Client: My target is a YtkA-like domain-containing protein from Gemmatimonadota: MTNRLPRGGRTLAATILGGALLAACGAAPRADITLRSDHFEFRVSSDPSPPRAREPIIYTVTVLDRNTRQLVDNGEGQIYATSIDRVNKYDSFTPGREAGTYTARLSYTTAGDWALGMRFRPDSTKPLEKVEWTQTVRAERPISERPAH

The starting minibinder is: SEEEALEAMIDDMLEYNERRLDELMAEQEARENEDEDDFGQPDRDSLQLLAMQSKLDKIERLREEEDADLEEVLRLLMEQRRAMMEYIEEQQQ

The predicted pose of the binder on its target:
Amino acid sequence: MTNRLPRGGRTLAATILGGALLAACGAAPRADITLRSDHFEFRVSSDPSPPRAREPIIYTVTVLDRNTRQLVDNGEGQIYATSIDRVNKYDSFTPGREAGTYTARLSYTTAGDWALGMRFRPDSTKPLEKVEWTQTVRAERPISERPAH
Amino acid sequence: SEEEALEAMIDDMLEYNERRLDELMAEQEARENEDEDDFGQPDRDSLQLLAMQSKLDKIERLREEEDADLEEVLRLLMEQRRAMMEYIEEQQQ
Repeated sequence: MTNRLPRGGRTLAATILGGALLAACGAAPRADITLRSDHFEFRVSSDPSPPRAREPIIYTVTVLDRNTRQLVDNGEGQIYATSIDRVNKYDSFTPGREAGTYTARLSYTTAGDWALGMRFRPDSTKPLEKVEWTQTVRAERPISERPAH
Repeated sequence: SEEEALEAMIDDMLEYNERRLDELMAEQEARENEDEDDFGQPDRDSLQLLAMQSKLDKIERLREEEDADLEEVLRLLMEQRRAMMEYIEEQQQ
């Protein structure tokens, strides 16, 4: 054998190694936080994650209908943030690369906790729904340690 | 014990501040719905209330730490109540 097939007993040792990769590849989409309003679920991630002060931050938001579990495309929304020093930031959603996905940009002036929120509606005839959370923003890193993008 | 009395007072203040802030946020949300809401600059009053909510959430986390500084938690709660009262006074102008 090198023995019979495989250690894994599944005989598909290479495939099982691929299967282990499959489990890793099958990891849930990256969402740093999931938030829910009355009718929607928001899956939010940022780049970088976590955000850092004085760097551009790209938020990606995927919106699902909580009842149908279908992506909500062509919606309108806005992300906003405020600090304890009452510095305010906001940006409107633009369509992302995939249906039901939206992007927005923020740039935090200081590290620490920022209060965040989003407003969203599936079309202009519907009421806005809000979700709010706290985002910890890391300190600016030295230029020599900045990640390459 | 004195510590238990302090903890009870802190928990009562947390509940009061949370309820009062929820009321203020609901009142502000109702006012926003009466005004045509465009995706421009967010309302300043709404952002001020959001910042107060974020501070309350932080105080709650500090309260739940095993080594919580209960006097500091109480001081922060008193500061937040003062900020809410100032907000209310500004709304009455």

Where do they meet?

Consultant: The structures are predicted, and every verdict on binding is computed from them rather than measured. A binder loop and the second helix lie across the target's strands. Binder F39 rests around target Q78, P42 and L47 meet target Y80, and L50 reaches target A115.

Client: The first trial is F39W, in the binder's loop. The phenylalanine touches target E76, G77, Q78, R119 and L128.

Consultant: The modelled interface deteriorates sharply, and no reliable pose emerges. Tryptophan may be too bulky for the loop as it sits here. The start remains the parent sequence.

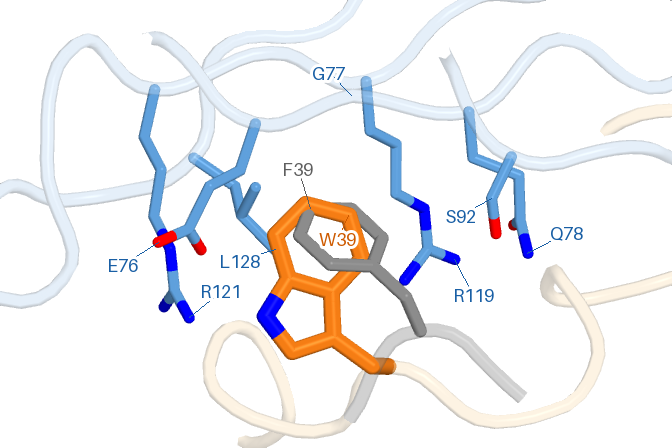
F39W near target Q78, R119 and L128, with the old side chain gray, the new one orange and target residues blue. Throughout, dashed lines are the polar contacts of just the one model drawn; the description keeps to bonds found in a majority of the models.

Client: What about E15D, at a first-helix position with no lasting target contact?

Consultant: It is predicted to be neutral and is not kept. Aspartate makes no steady contact either, which probably explains it.

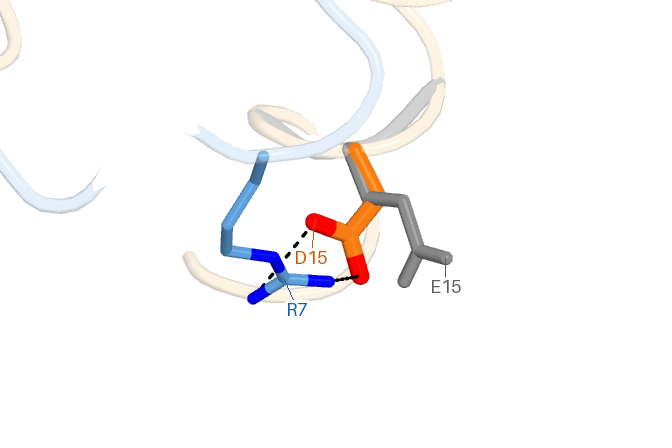
E15D and target R7, with the old binder laid onto the new pose.

Client: Next is Q41E+A51I+E64D. Q41 lies against target Y90, A51 grazes target T82, S83 and A115, and E64 has no regular partner.

Consultant: The modelled interface holds level, so the parent sequence stays. The pose shifts, and I51 meets target S83, I84, W114 and A115, while E41 leaves target Y90. Gains and losses may cancel.

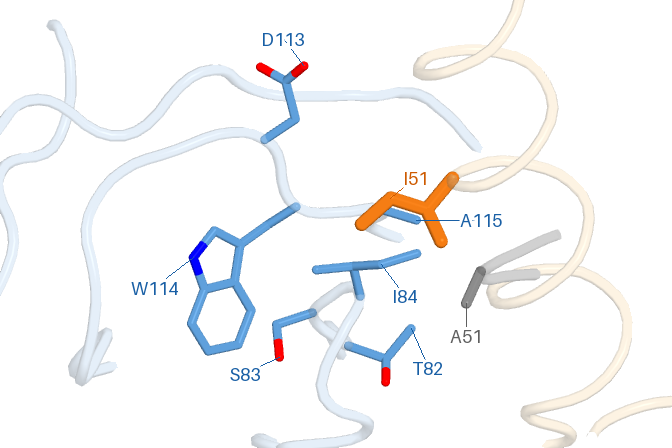
A51I among target S83, I84, W114 and A115.

Client: And G40Y+P42L+Q48Y? G40's backbone hydrogen-bonds to target Q78, P42 rests on target Y80 and Y90, and Q48 touches target R86.

Consultant: This is expected to be a far weaker binder and is dropped. It has no dependable pose. Losing glycine's flexibility and proline's constraint could distort the loop, but no mutation is isolated.

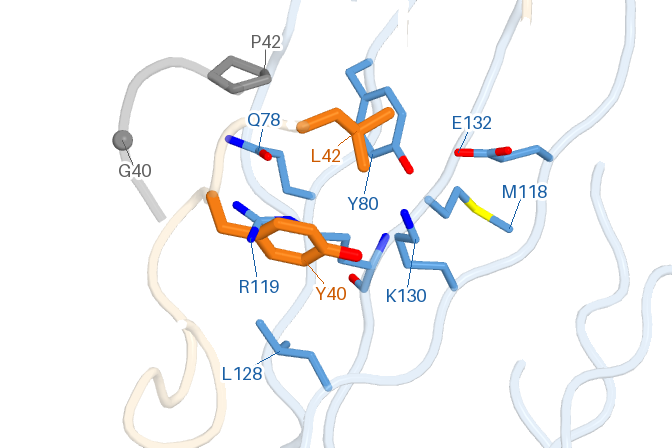
G40Y+P42L laid onto the earlier pose, near target Q78, Y80 and R119.

Client: How does F39L+Q41R+R44H fare? F39 sits around target Q78, Q41 against target Y90, and R44 near the similarly charged target R86.

Consultant: The modelled interface improves, making this the parent sequence. In a shifted pose, L39 adds a backbone hydrogen bond to target Q78, and R41 keeps target Y90. H44 nestles against target Y80 and N88 and hydrogen-bonds to the backbone of target A81 and K89. Those bonds and reduced repulsion plausibly help, though the credit cannot be divided.

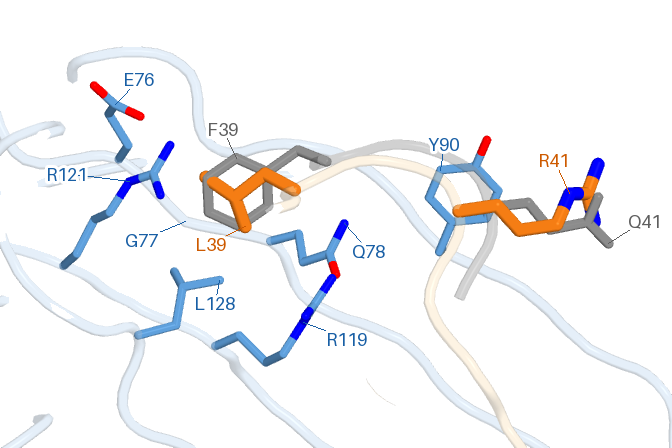
F39L+Q41R beside target Q78, Y90 and L128.

Client: What of Q48Y alone? This second-helix glutamine now touches target T82 and R86, with hydrogen bonds to target R86 and N88.

Consultant: It is predicted to be beneficial and is carried forward. Tyrosine gives up those bonds but spans target T82, I84 and R86, while binder D45 gains a salt bridge to R86. Covering the hydrophobic I84 with a ring probably helps.

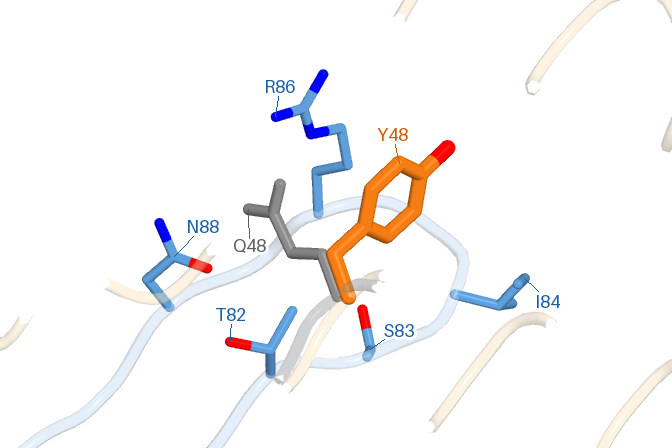
Q48Y with target T82, I84, R86 and N88.

Client: Then Y48W+E60D+E90K? Y48 covers that patch, E60 has no stable contact, and E90, on the third helix, forms a salt bridge with target R86.

Consultant: A weaker binder is expected, so the parent sequence stands. W48 retains the patch, but K90 puts a positive charge near target R86, and the hydrogen bonds from binder G40 and S46 disappear. The charge reversal is a likely, unproven cause.

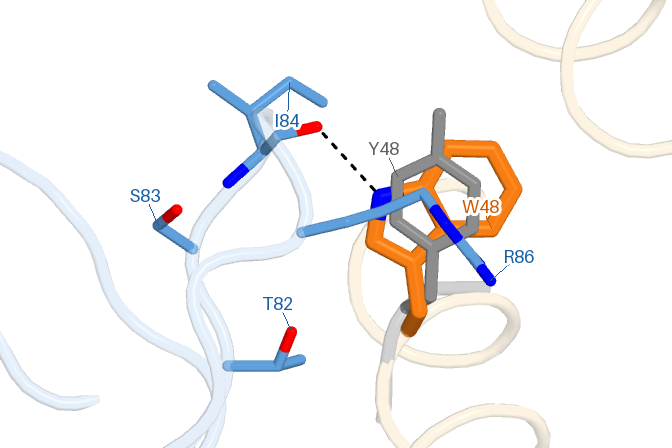
Y48W with target T82, I84 and R86.

Client: What does A51I do by itself? The alanine now touches target I84.

Consultant: It is predicted to be neutral and is left out. Isoleucine reaches target S83 and W114 as well, but extra packing here apparently adds little.

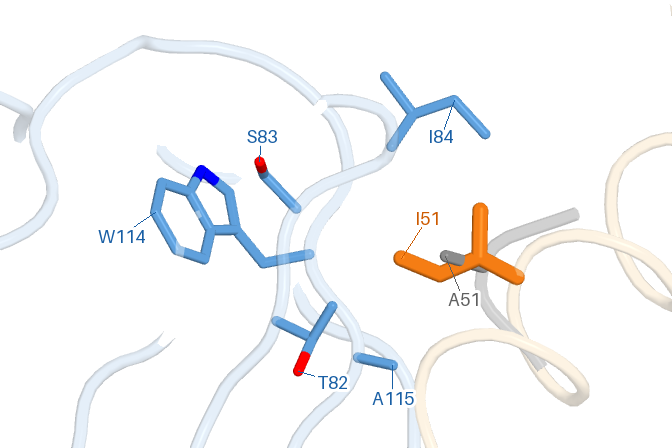
A51I beside target S83, I84 and W114.

Client: Consider D35S+E60I+Y87M. Neither D35 nor E60 has a steady target partner, and Y87 only brushes target R86.

Consultant: The modelled interface deteriorates greatly, and the set is discarded. The new side chains engage the target no more than the old, so their contacts do not explain it. Binder E32 loses a salt bridge to target K130, and D37 a backbone hydrogen bond to target R121, suggesting an indirect effect.

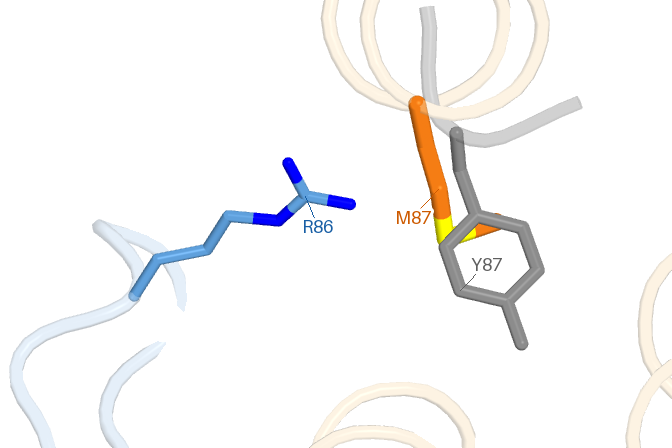
Y87M near target R86.

Client: And R41K+P42F+Y48A? R41 touches target Y90, P42 meets target Q78, Y80 and Y90, and Y48 covers target T82, I84 and R86.

Consultant: The trial is predicted to be strongly deleterious, so nothing is kept. Both loop positions lose target Y90, A48 retains only target R86, and binder G40 and H44 lose hydrogen bonds. A disturbed loop and the missing tyrosine ring may both contribute.

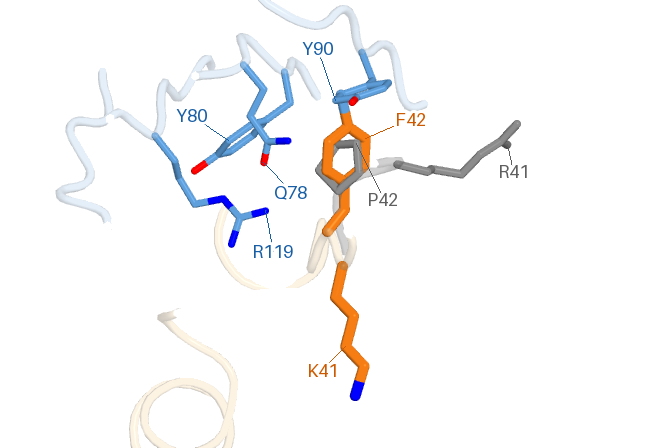
R41K+P42F near target Q78, Y80, Y90 and R119.

Client: How about D43S+L47V+S54T? D43 skims target Y80, and S54 skims target D113 and T134. L47 sits among target Y80, A81, T82, A115, L116, G117 and E132.

Consultant: This is expected to be a stronger binder and becomes the parent sequence. V47 keeps those partners except A81 and G117, S43 has no steady contact, and T54 remains peripheral. The contacts offer no clear reason for the gain.

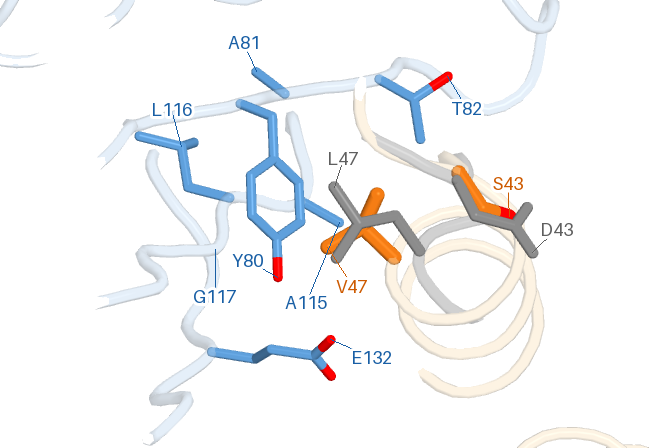
D43S+L47V with target Y80, T82, A115 and E132.

Client: Next comes L39W+H44W+E64D. L39 touches target E76, G77, Q78, R121 and L128, H44 bonds to the target backbone beside Y80 and N88, and E64 has no steady contact.

Consultant: The modelled interface is about as good as before, and the parent sequence is retained. W39 keeps all but target Q78, while W44 trades hydrogen bonds for packing against target K89 and Y90. Tolerance of tryptophan at binder position 39 thus seems to depend on the surrounding loop.

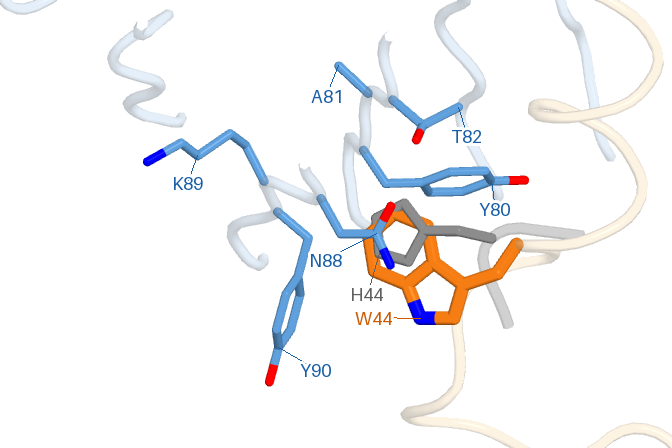
H44W among target Y80, N88, K89 and Y90.

Client: What about A51I in this parent sequence, where alanine still meets target I84?

Consultant: The prediction is neutral, and alanine stays. Isoleucine spreads over target S83, I84, D113, W114 and A115, so there seems to be room for bulk but little reward.

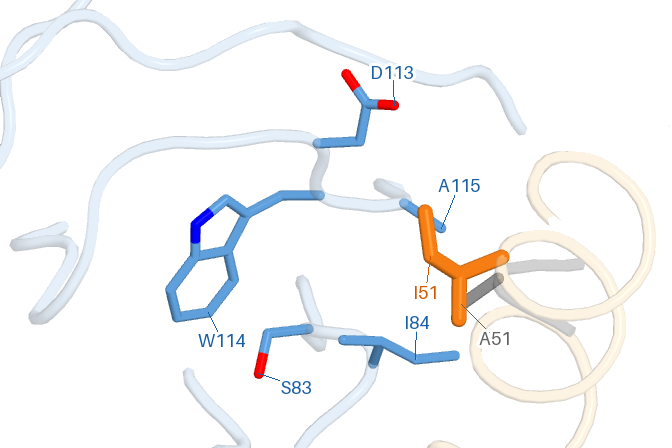
A51I with target I84, D113, W114 and A115.

Client: And M25E+D37N+Y87R? M25 lacks a lasting contact, D37's backbone bonds to target R121, and Y87 grazes target R86.

Consultant: A much weaker binder is expected, and the mutations are dropped. N37 keeps its bond and adds contacts with target P127 and L128, but R87 brings positive charge beside target R86. Repulsion is plausible, although the other mutations may matter too.

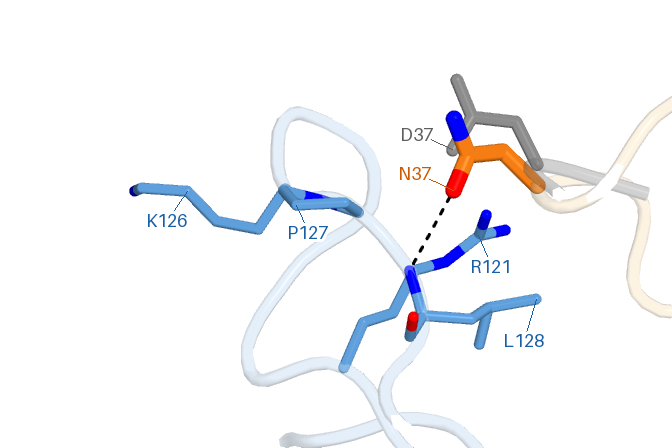
D37N near target R121, P127 and L128.

Client: What does E15D do now? E15 still has no steady target partner.

Consultant: It is predicted to be neutral and is not adopted. D15 stays unengaged, and binder D37 loses its backbone bond to target R121, which therefore looks dispensable.

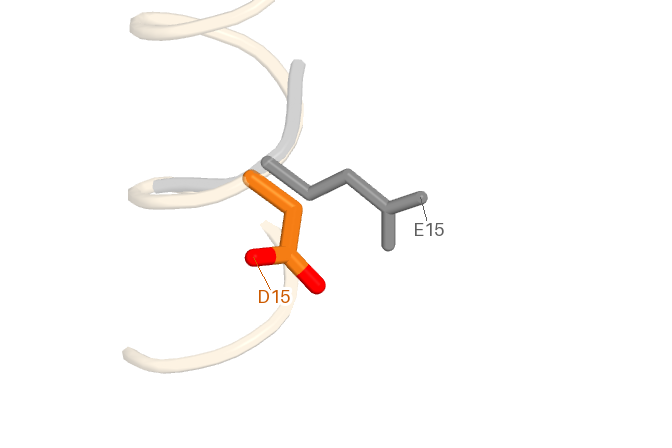
E15D, with no target residue close enough to be drawn.

Client: Which design comes out best overall?

Consultant: The one carrying F39L+Q41R+D43S+R44H+L47V+Q48Y+S54T. Its interface is confidently modelled, and it is expected to be a far stronger binder than the start: SEEEALEAMIDDMLEYNERRLDELMAEQEARENEDEDDLGRPSHDSVYLLAMQTKLDKIERLREEEDADLEEVLRLLMEQRRAMMEYIEEQQQ

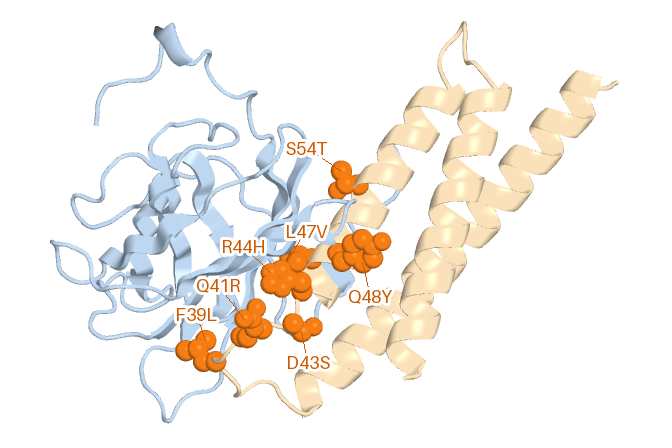
The final complex, with the target pale blue, the binder pale orange and side chains that differ from the start as orange spheres.

Client: So what does this target want from a binder?

Consultant: The predictions favor a loop fitted to its strands: hydrophobic L39 and the G40 backbone at target Q78, P42 against target Y80 and Y90, and a ring such as histidine at binder position 44. On the second helix, they favor compact, hydrophobic V47 and neighboring L50 around target A115, with tyrosine at 48 over target I84 and R86. That tyrosine is the only gain traced to a single mutation.

They also favor neutral or acidic binder residues near target R86, so avoid positive charge at binder positions 44, 87 and 90, and be wary of replacing G40 or P42. Both cautions rest on combined mutations. Enlarging binder A51 adds contact without predicted benefit.